# Changing an Antibody Fv, One Variant at a Time

The target is the YtkA-like domain-containing protein from Gemmatimonadales bacterium: MASFTRRRLLACGLLLLLPALSIPGCRGEAPSDDLPVRVAVSVAPTPPIVGPNRLVLDITDDQGAELEAAAVRIEGTMTHAGMVPVFDTATHQGGGRWVVPEFDFTMGGEWILIIQVELPDGREATRRHELNVVGRGAAGGAGGAR

The starting binder is an antibody Fv with heavy chain (H:) and light chain (L:), each numbered sequentially from its own first residue: VH: EVQLVESGGGLVQPGKSLKLSCEASGFSISTSQLHWVRQAPGRGLESVAYIYDILDEIKYADAVKGRFTVSRDNAKNLLFLQMNILKSEDTAMYYCARINWDRAYWGQGTMVTVSS VL: DIQMTQSPSSLPASLGDRVTINCQASQDISKALNWYQQKPGKAPKLLIYYTDKLADGVPSRFSGSGSGRDSSFTISSLESEDIGSYYCQQYGYNPATFGPGTKLEIK

Folding the sequences together gives this model.
């Protein structure tokens, strides 16, 4: 795997060359934040507003090629506000494109989207995306939201 | 496959300390929402501690604040619960859990008995 | 911390019955609420997440509803394997908190 997967492939190859050891088969279940998964987030309207917004998530590998995930999950929160996080799953549109048709930004201000991408082999990548949501009043000012 | 395995439970005298471990596999603890949850014999579930590194958050139940500390070793994918100044009411099965909004994975639990 | 209540605390029921368990939070948690089943000596199992969504591999006789402070959990037709304890859990505010539990028994 980058650090762990290449070591496991090399270790499996090396271990196959060491016949005196009773080596079980390689297990491909170790997680890694080094996974070659990129997430591009687009929001409509632009800028995002309090209320339902369309999220588009385009998932690619580190070469920019489309990467077809098995599931995409979103948690939206604001670290400095006492609010209930917003949770949703995205709908696959084909290839690397996933959509949440009505993601509800419940307050204006600076949001963090935590995006979990599950690959077909069960490995997960987690990516953080920050954005400013325009809301009513001073708390939604340009400097206060992403 | 997601797995969580707790260890380090046992019999301990009041006022002493014990450190629990949770070995996670199939996911990274550094980007996951992790919980210690306990259950006294014949009782309900009680949250003990919560850690969510991606938001830099650690929270404790009131009953354990100042006595228990959550820590982690991200390189080894281990979560810890340091329990100091143990009391008889801390006697419980302790679970390590990954609890997301849409999925929950629990270990088998490790039993802690605080008794003279 | 958010206080959670559950009713009833104990629920004897017959096979085939429709069973409902109620849960209330001390403040608005939107839909950030899960339901768990726990068998004696076992870790809890997630049945319903986000108030009304069925977890993977869970039979469709289980369902949930509600929002805000009030939520309910329903078994449409009780089966013998449904005996156990049931807990609601809010995660709208950290630390997450559990209801006190409902013990479901077959008459």
């Amino acid at each position: 795997m980058a650090s762990f997967t290449r070591r496991r492939l090399l270790a499996c190859g090396l271990l196959l060359l060491l016949p005196a050891l009773s080596i079980p088969g390689c297990r491909g279940e170790a997680p890694s934040d080094d996974l070659p998964v990129r997430v591009a987030v687009s929001v409509a309207p632009t800028p995002p507003i309090v209320g339902p917004n369309r999220l588009v998530l385009d998932i690619t590998d580190d070469q920019g090629a489309e990467l077809e995930a098995a599931a995409v999950r979103i948690e939206g929160t604001m670290t400095h506000a006492g609010m209930v996080p917003v949770f949703d799953t995205a709908t696959h549109q084909g290839g690397g494109r996933w959509v949440v048709p009505e993601f509800d930004f419940t307050m204006g201000g600076e949001w963090i989207l935590i995006i979990q991408v599950e690959l077909p082999d069960g490995r997960e990548a987690t990516r953080r995306h920050e954005l400013n949501v325009v809301g009513r009043g001073a708390a939604g000012g340009a400097g206060g939201a992403r | 496959e997601v797995q969580l395995v707790e260890s380090g439970g046992g019999l301990v005298q009041p006022g002493k300390s014990l450190k629990l471990s949770c070995e996670a596999s199939g996911f990274s603890i550094s980007t996951s929402q992790l919980h210690w949850v306990r259950q006294a014999p014949g009782r309900g579930l009680e949250s003990v501690a919560y850690i969510y590194d991606i938001l830099d958050e650690i929270k404790y139940a009131d009953a354990v604040k100042g006595r228990f500390t959550v820590s982690r070793d991200n390189a080894k994918n281990l979560l810890f619960l340091q329990m100091n100044i143990l009391k008889s009411e801390d006697t419980a099965m302790y679970y390590c859990a990954r609890i997301n909004w849409d999925r929950a994975y629990w270990g088998q639990g490790t039993m802690v008995t605080v008794s003279s | 911390d958010i206080q959670m209540t559950q009713s009833p605390s104990s629920l004897p029921a017959s096979l085939g019955d429709r069973v409902t368990i109620n849960c209330q939070a001390s403040q608005d948690i939107s839909k950030a609420l899960n339901w768990y089943q726990q068998k004696p000596g076992k870790a809890p199992k997630l049945l319903i997440y986000y108030t009304d969504k069925l977890a993977d591999g869970v039979p469709s006789r289980f369902s949930g509803s509600g929002s805000g402070r009030d939520s309910s959990f329903t078994i449409s037709s009780l089966e013998s394997e449904d005996i156990g304890s049931y807990y609601c859990q809010q995660y709208g505010y950290n630390p997450a908190t559990f209801g006190p539990g409902t013990k479901l028994e077959i008459k």

All structures and outcomes here are computed, not measured, and the predicted effects on binding could be mistaken.

1. In the H:Ser28 to Asn variant, the bond with the target was predicted to be about as strong as in the template, the best design so far. The mutation lies in CDR-H1, the first heavy-chain binding loop. Ser28 had packed against the target's Pro31, whereas Asn28 made only slight contact with the target's Asp33. One small polar residue had replaced another, and the contact exchanged was probably a minor one. The template stayed as it was.

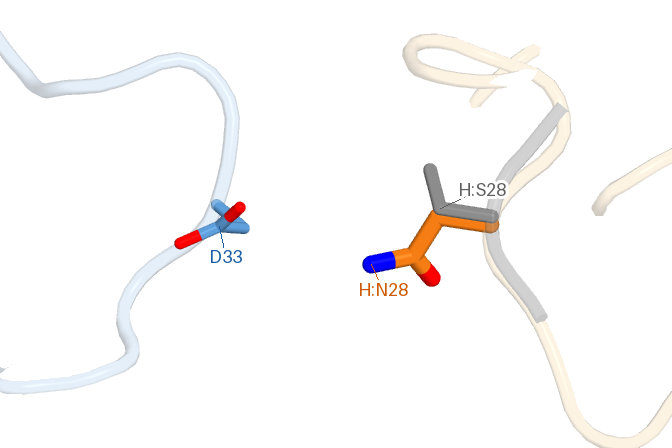
Close-up of H:Ser28 to Asn, the old binder laid onto the new pose, with the old side chain gray, the new one orange and the target's Asp33 blue. Throughout, dashed lines are the polar contacts of just the one model drawn; the text counts only contacts that most of the models share.

2. The affinity of the variant with H:Ser30 to Val and H:Leu55 to Thr, set against the template, was predicted to come out far behind. Ser30, in CDR-H1, had only grazed the target's Asp33. Leu55, in CDR-H2, had packed against the target's Thr77, Ile112 and Ile114. The model gave no reliable placement for the variant, so its new contacts cannot be read. Thr is smaller and more polar than Leu and may have suited the two isoleucines less well, but the mutations were not separated. The template was kept.

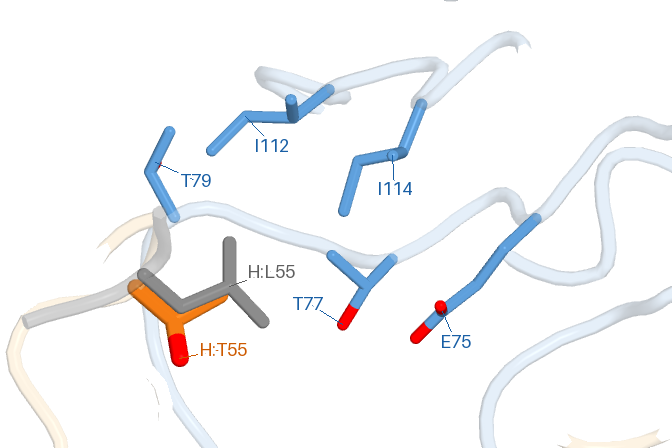
Close-up of H:Leu55 to Thr, with the target's Glu75, Thr77, Thr79, Ile112 and Ile114.

3. Against the target, the variant with H:Leu55 to Pro and L:Tyr91 to Val was predicted to perform far worse than the template. Leu55 had the same greasy contacts as before, and Tyr91, in CDR-L3, had packed against the target's Phe87. Again the modelled complex was too uncertain to show what replaced them. Both new side chains are smaller than the old, which may have left the target less well covered; the share of each mutation is unknown. The template did not change.

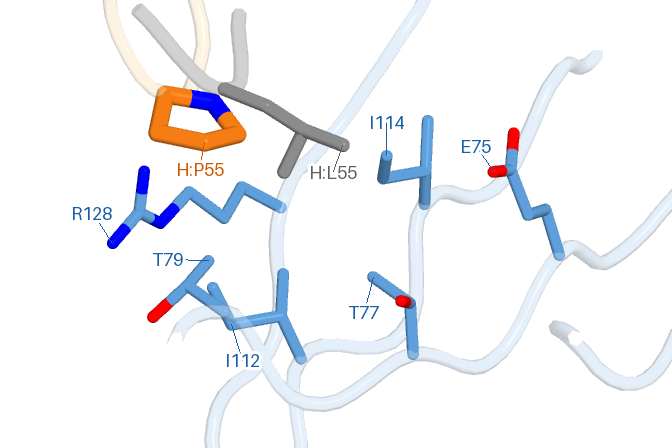
Close-up of H:Leu55 to Pro, the variant laid onto the earlier design's pose, with the target's Glu75, Thr77, Thr79, Ile112, Ile114 and Arg128.

4. Under the H:Trp101 to Tyr variant, interaction with the target was predicted to be strongly disfavoured. Trp101, in CDR-H3, had packed against the target's Phe87, Asp88 and Thr89. No trustworthy pose emerged for Tyr101, so its own contacts remain unknown. Because this mutation stood alone, the predicted loss belongs to it. Tyr is also aromatic but smaller, which suggests that the bulk of Trp mattered here. The template was retained.

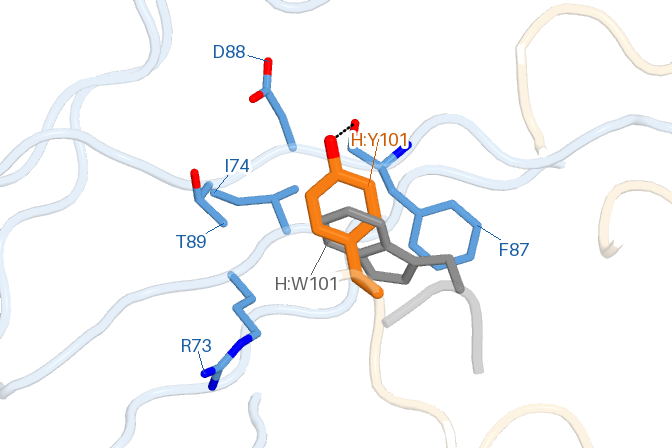
Close-up of H:Trp101 to Tyr, with the target's Arg73, Ile74, Phe87, Asp88 and Thr89.

5. Bearing H:Ile54 to Ser, H:Leu55 to Tyr, L:Tyr50 to Glu and L:Tyr91 to Phe, the binder was predicted to bind the target far less strongly. In CDR-H2, Ile54 had packed against the target's Ile114 and its backbone had hydrogen-bonded to Arg128; Leu55 had held its greasy patch. Neither replacement kept a steady contact. On the light chain, Glu50 (CDR-L2) and Phe91 still packed against the target's Phe87, as the tyrosines had. The whole pose shifted: H:Tyr52 lost its hydrogen bond to the target's Glu75, while H:Val2 and H:Gly26 gained contacts with Glu124 and H:Asn100 with Gln116. Losing greasy contact in CDR-H2 may have contributed, but four mutations share the result. The template stood.

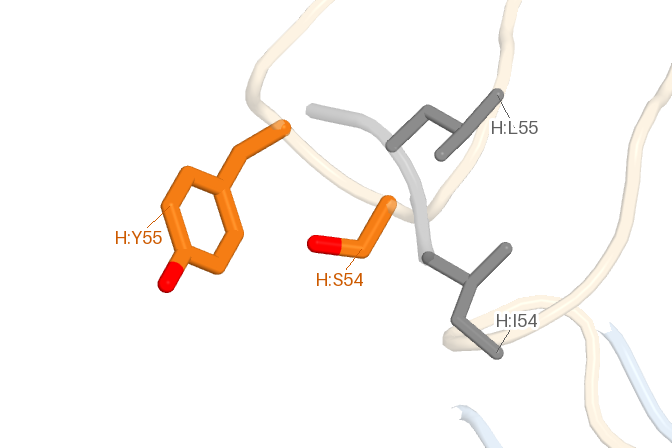
Close-up of H:Leu55 to Tyr and H:Ile54 to Ser, the old binder laid onto the new pose, with no target residue close enough to be drawn.

6. After H:Tyr52 to Arg, the binder was expected to show a gain in affinity over the template. In CDR-H2, Tyr52 had hydrogen-bonded to the target's Glu75 and packed against Ile114. Arg52 gave up the Ile114 contact and formed a salt bridge with Glu75, while H:Thr31 came to pack against the target's Asp33. A positive charge facing a negative one probably explains the benefit. Arg52 was carried forward into the template.

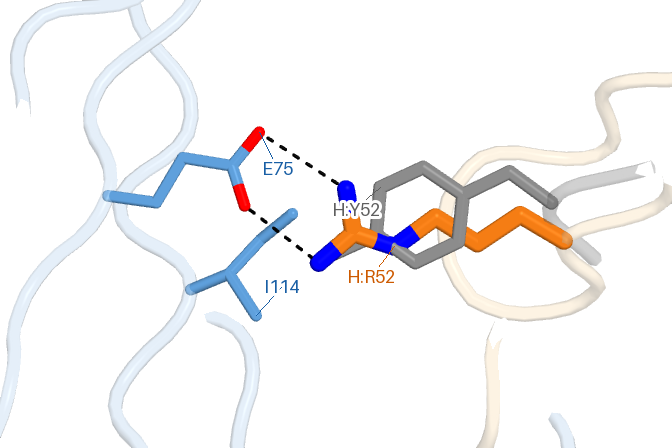
Close-up of H:Tyr52 to Arg, with the target's Glu75 and Ile114.

7. In the variant with H:Ile54 to Val and H:Ile99 to Leu, the bond with the target was predicted to be stronger than in the template. Val54 kept the packing against the target's Ile114 and the backbone hydrogen bond to Arg128, but not Ile54's packing against Thr126 and Arg128. Residue 99, in CDR-H3, had no steady target contact before or after. These contacts do not explain the improvement, nor which mutation brought it. Both were carried forward.

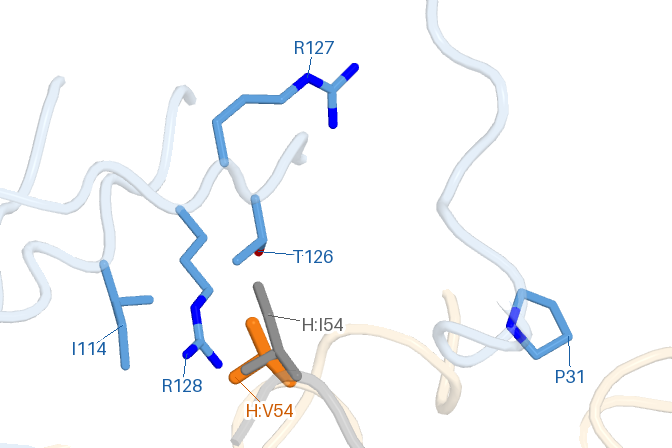
Close-up of H:Ile54 to Val, with the target's Pro31, Ile114, Thr126, Arg127 and Arg128.

8. The affinity of the variant with L:Tyr50 to Thr and L:Tyr91 to Val, set against the template, was predicted to come out behind. Both new residues still packed against the target's Phe87, as the tyrosines had. Elsewhere, H:Ser30 gained a hydrogen bond to the backbone of the target's Ser32, H:Trp101 packed against Arg73, and H:Arg103 exchanged a hydrogen bond to Gln116 for a salt bridge with Glu118. Two small side chains in place of two aromatic rings probably covered Phe87 less fully. The template was unchanged.

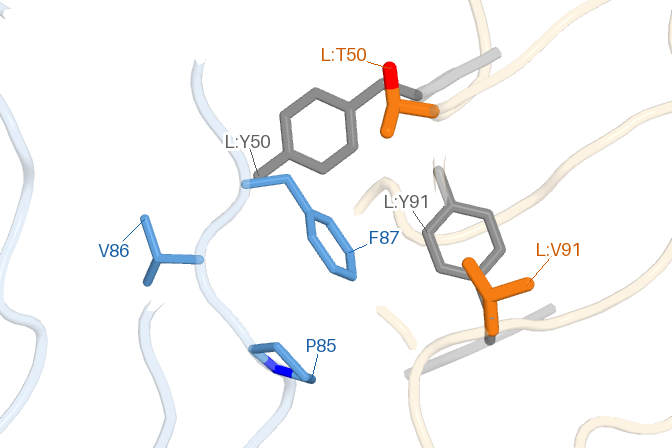
Close-up of L:Tyr50 to Thr and L:Tyr91 to Val, with the target's Pro85, Val86 and Phe87.

9. Against the target, the variant with H:Asn100 to Ser, L:Ile29 to Met, L:Ala32 to Asn and L:Asn94 to Gln was predicted to perform better than the template. The clearest change was in CDR-L1, where Ala32 had merely skimmed the target's Val84. Asn32 hydrogen-bonded to the backbone of Pro85 and packed against Pro85 and Phe87. H:Ser30 also gained packing against the target's Ser32 and a hydrogen bond to its backbone. Met29 touched Val84 as lightly as Ile29 had, Ser100 lost a faint contact with Gln116, and residue 94 had no steady contact either way. Asn32's polar side chain is a plausible source of the gain, though it was not tested alone. All four mutations were carried forward.

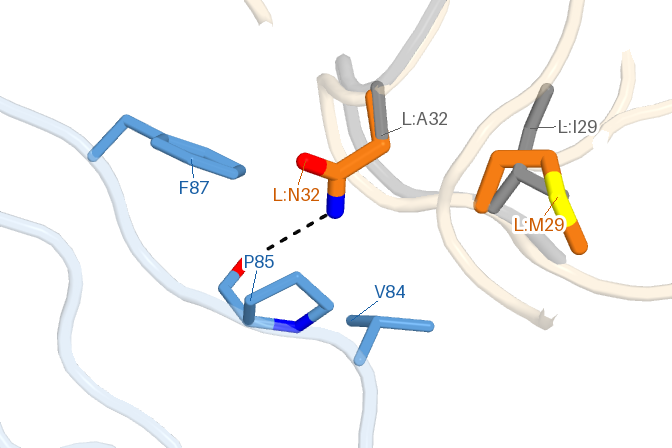
Close-up of L:Ala32 to Asn and L:Ile29 to Met, with the target's Val84, Pro85 and Phe87.

10. Under the variant with H:Asp56 to Ile and L:Tyr91 to Glu, interaction with the target was predicted to be disfavoured. Asp56, in CDR-H2, had lightly touched the target's Arg27; Ile56 made no steady contact. Glu91 lost the packing against Phe87 and only brushed Pro85. H:Ser30 lost its contacts with Ser32, and the backbone of H:Thr31 its hydrogen bond to Thr126, despite new packing by H:Trp101 and H:Asp102. A charged, non-aromatic side chain was probably a poor partner for Phe87, but the two mutations were not separated. The template remained.

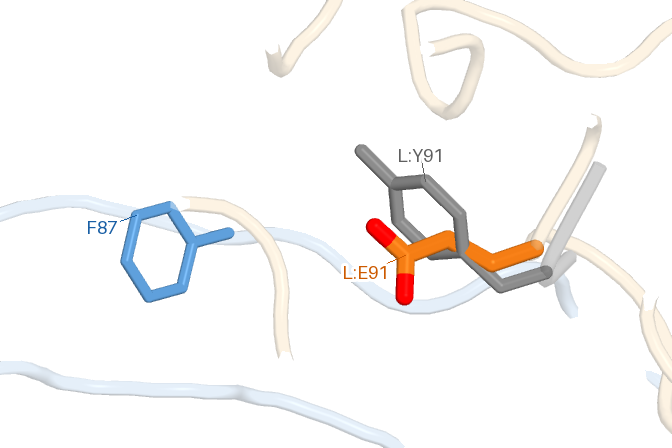
Close-up of L:Tyr91 to Glu, with the target's Phe87.

11. Bearing H:Leu55 to His, L:Asp28 to Gln, L:Tyr50 to Phe and L:Tyr91 to Asn, the binder was predicted to bind the target far less strongly. His55 left Ile112 and Ile114, hydrogen-bonding instead to the backbone of the target's Met78 and Thr79 and packing against Thr79 and His80. Phe50 still packed against Phe87 but lost Tyr50's hydrogen bond to its backbone, as expected without a hydroxyl. Asn91 scarcely met Phe87, and Gln28 (CDR-L1) lost a faint contact with Val84. The pose shifted, and H:Ser30 and H:Thr31 lost contacts with Ser32 and Asp33. No single mutation can be blamed. The template was kept.

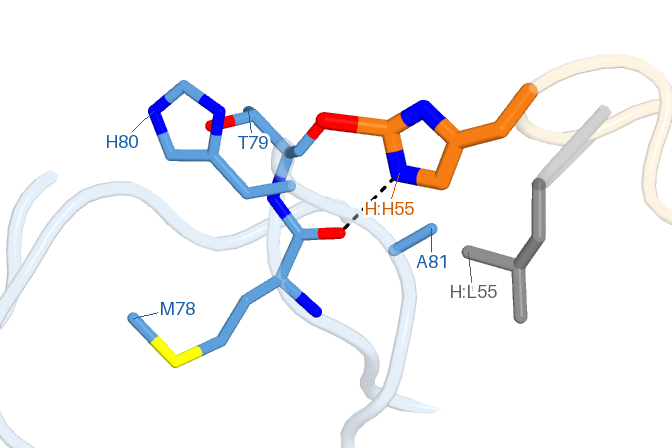
Close-up of H:Leu55 to His, the old binder laid onto the new pose, with the target's Met78, Thr79, His80 and Ala81.

12. After H:Arg52 to Tyr, H:Asp53 to Trp, H:Leu55 to Val and L:Tyr91 to Leu, the binder was expected to show a large loss in affinity relative to the template. Tyr52 packed against the target's Ile114 but no longer had the salt bridge with Glu75, although H:Gln33 gained a hydrogen bond there. Val55 made only slight contact with Ile112, Ile114 and Arg128, and Leu91 grazed Pro85 instead of packing against Phe87. Residue 53 had no steady contact before or after. Losing the charge pair probably hurt, but the mutations came together. The template did not move.

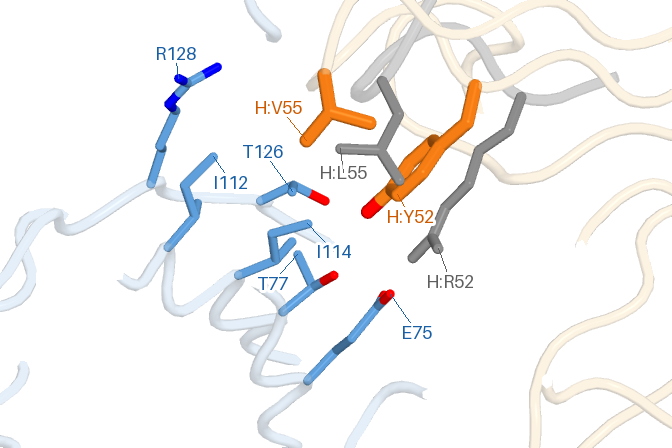
Close-up of H:Leu55 to Val and H:Arg52 to Tyr, with the target's Glu75, Thr77, Ile112, Ile114, Thr126 and Arg128.

13. In the variant with H:Val54 to Gln, H:Trp101 to Phe, L:Tyr50 to Trp and L:Tyr93 to Ser, the bond with the target was predicted to be far weaker than in the template. Gln54 hydrogen-bonded to the target's Ser32 but lost Val54's contacts with Ile114, Thr126 and Arg128. Phe101 kept its predecessor's three partners and added Arg73. Trp50 packed against Val86 and Phe87 without Tyr50's hydrogen bond. Ser93, in CDR-L3, lost both the packing against Val84 and the hydrogen bond to the backbone of Gly82. The smaller Ser probably could not reach what Tyr had, though the total loss cannot be divided. The template was retained.

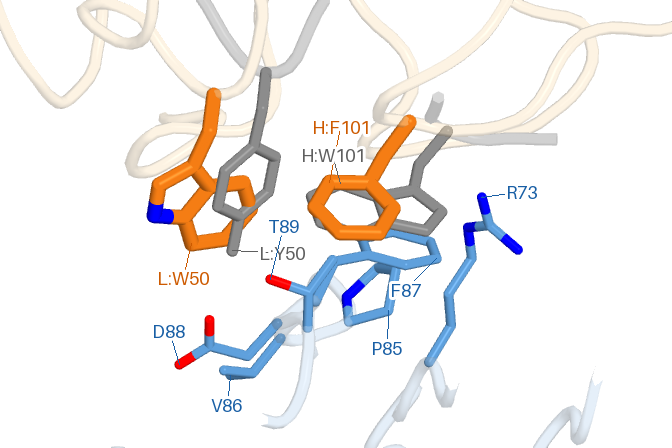
Close-up of H:Trp101 to Phe and L:Tyr50 to Trp, with the target's Arg73, Pro85, Val86, Phe87, Asp88 and Thr89.

14. The affinity of the L:Tyr91 to Met variant, set against the template, was predicted to come out behind. Tyr91 had packed against the target's Phe87; Met91 only skimmed Pro85, and H:Ser30 lost its packing against Ser32. This mutation stood alone, so the predicted loss is its own. Met is greasy and fairly large but not aromatic, which suggests that the ring of Tyr91 was useful beside Phe87. The template stayed in place.

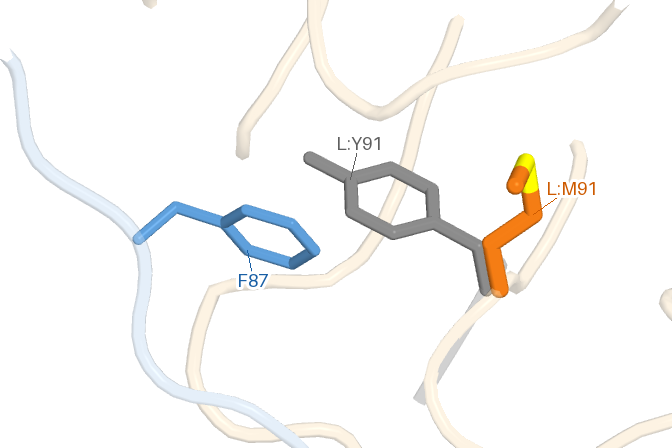
Close-up of L:Tyr91 to Met, with the target's Phe87.

15. Against the target, the variant with H:Val54 to Leu, H:Leu55 to Lys, H:Arg98 to Asn and L:Tyr50 to Trp was predicted to perform worse than the template. Leu54 kept the contact with Ile114 and the backbone hydrogen bond to Arg128, but not the packing against Thr126. Lys55 left the two isoleucines and barely met Thr77. Asn98, in CDR-H3, could not replace Arg98's salt bridge with the target's Glu124. Trp50 again packed against Val86 and Phe87 without the hydrogen bond. The missing charge at position 98 is one likely cause among several. The template was unaltered.

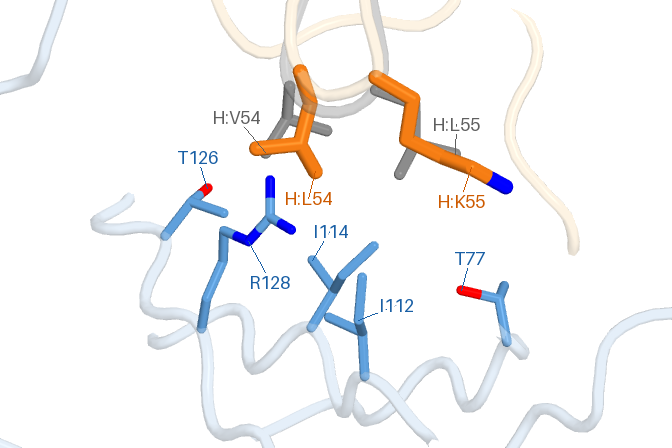
Close-up of H:Val54 to Leu and H:Leu55 to Lys, with the target's Thr77, Ile112, Ile114, Thr126 and Arg128.

16. Under the variant with H:Arg52 to Met and L:Tyr91 to Gln, interaction with the target was predicted to be strongly disfavoured. Arg52 had formed the salt bridge with Glu75, and Tyr91 had packed against Phe87. The modelled pose was too unsure to show any new contacts. Met carries no charge to pair with Glu75, and Gln has no aromatic ring, so both losses may have counted. The template was kept.

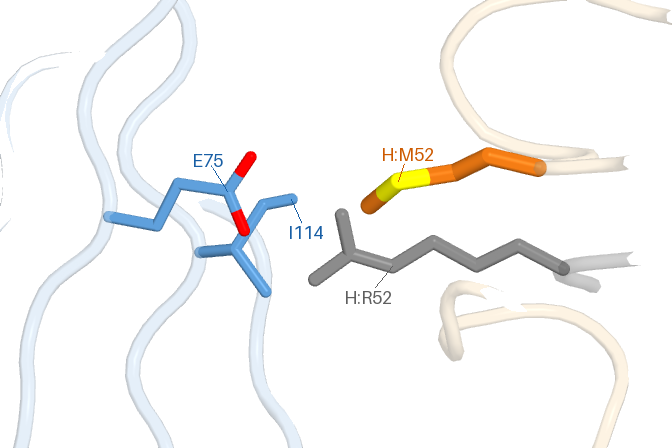
Close-up of H:Arg52 to Met, with the target's Glu75 and Ile114.

The overall best was therefore the variant from the ninth paragraph, carrying H:Tyr52 to Arg, H:Ile54 to Val, H:Ile99 to Leu, H:Asn100 to Ser, L:Ile29 to Met, L:Ala32 to Asn and L:Asn94 to Gln. Its predicted binding was far better than that of the starting design: VH: EVQLVESGGGLVQPGKSLKLSCEASGFSISTSQLHWVRQAPGRGLESVAYIRDVLDEIKYADAVKGRFTVSRDNAKNLLFLQMNILKSEDTAMYYCARLSWDRAYWGQGTMVTVSS VL: DIQMTQSPSSLPASLGDRVTINCQASQDMSKNLNWYQQKPGKAPKLLIYYTDKLADGVPSRFSGSGSGRDSSFTISSLESEDIGSYYCQQYGYQPATFGPGTKLEIK

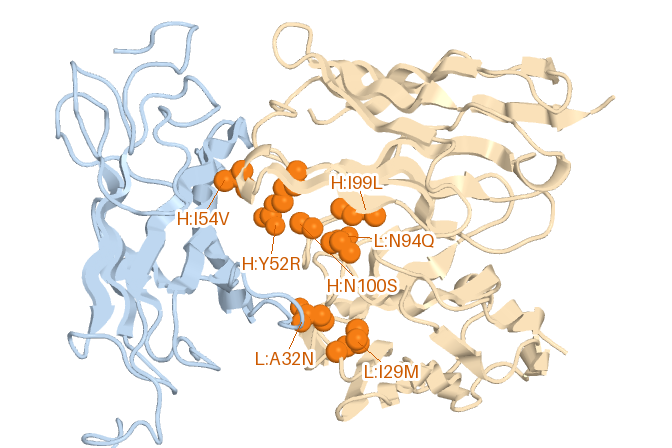
The whole final complex, with the target pale blue, the binder pale orange and the side chains that differ from the start shown as orange spheres.

What this target wants from a binder, as far as the predictions go, is charge facing its charged residues and well-fitted greasy or aromatic groups elsewhere. At H:52 they favoured Arg, opposite Glu75; this gain was seen in isolation, and later variants without Arg52 fell far behind, though in company with other mutations. Arg98 also paired with an acid, Glu124, and its one replacement sat in a losing set.

At H:55 they favoured Leu against Ile112 and Ile114. Thr, Pro, Tyr, His, Val and Lys all appeared in losing variants, but never alone. At H:54, Val was accepted alongside another mutation, while Ser, Gln and Leu belonged to losing sets.

Around Phe87, the predictions favoured Trp at H:101, where Tyr alone was far worse, and Tyr at L:91, where Met alone was worse. Phe at L:91 was tried only among other mutations, so the value of the Tyr hydroxyl there is unsettled. Tyr at L:50 added a hydrogen bond to its packing, and none of its replacements appeared in a winning set. Asn at L:32 is a promising partner for Pro85 and Phe87, though unproven on its own.

The predictions advise against trimming the aromatic residues facing Phe87, putting polar or charged groups against the isoleucines, or removing the positive charge opposite Glu75. H:28 appeared tolerant, at least of Asn.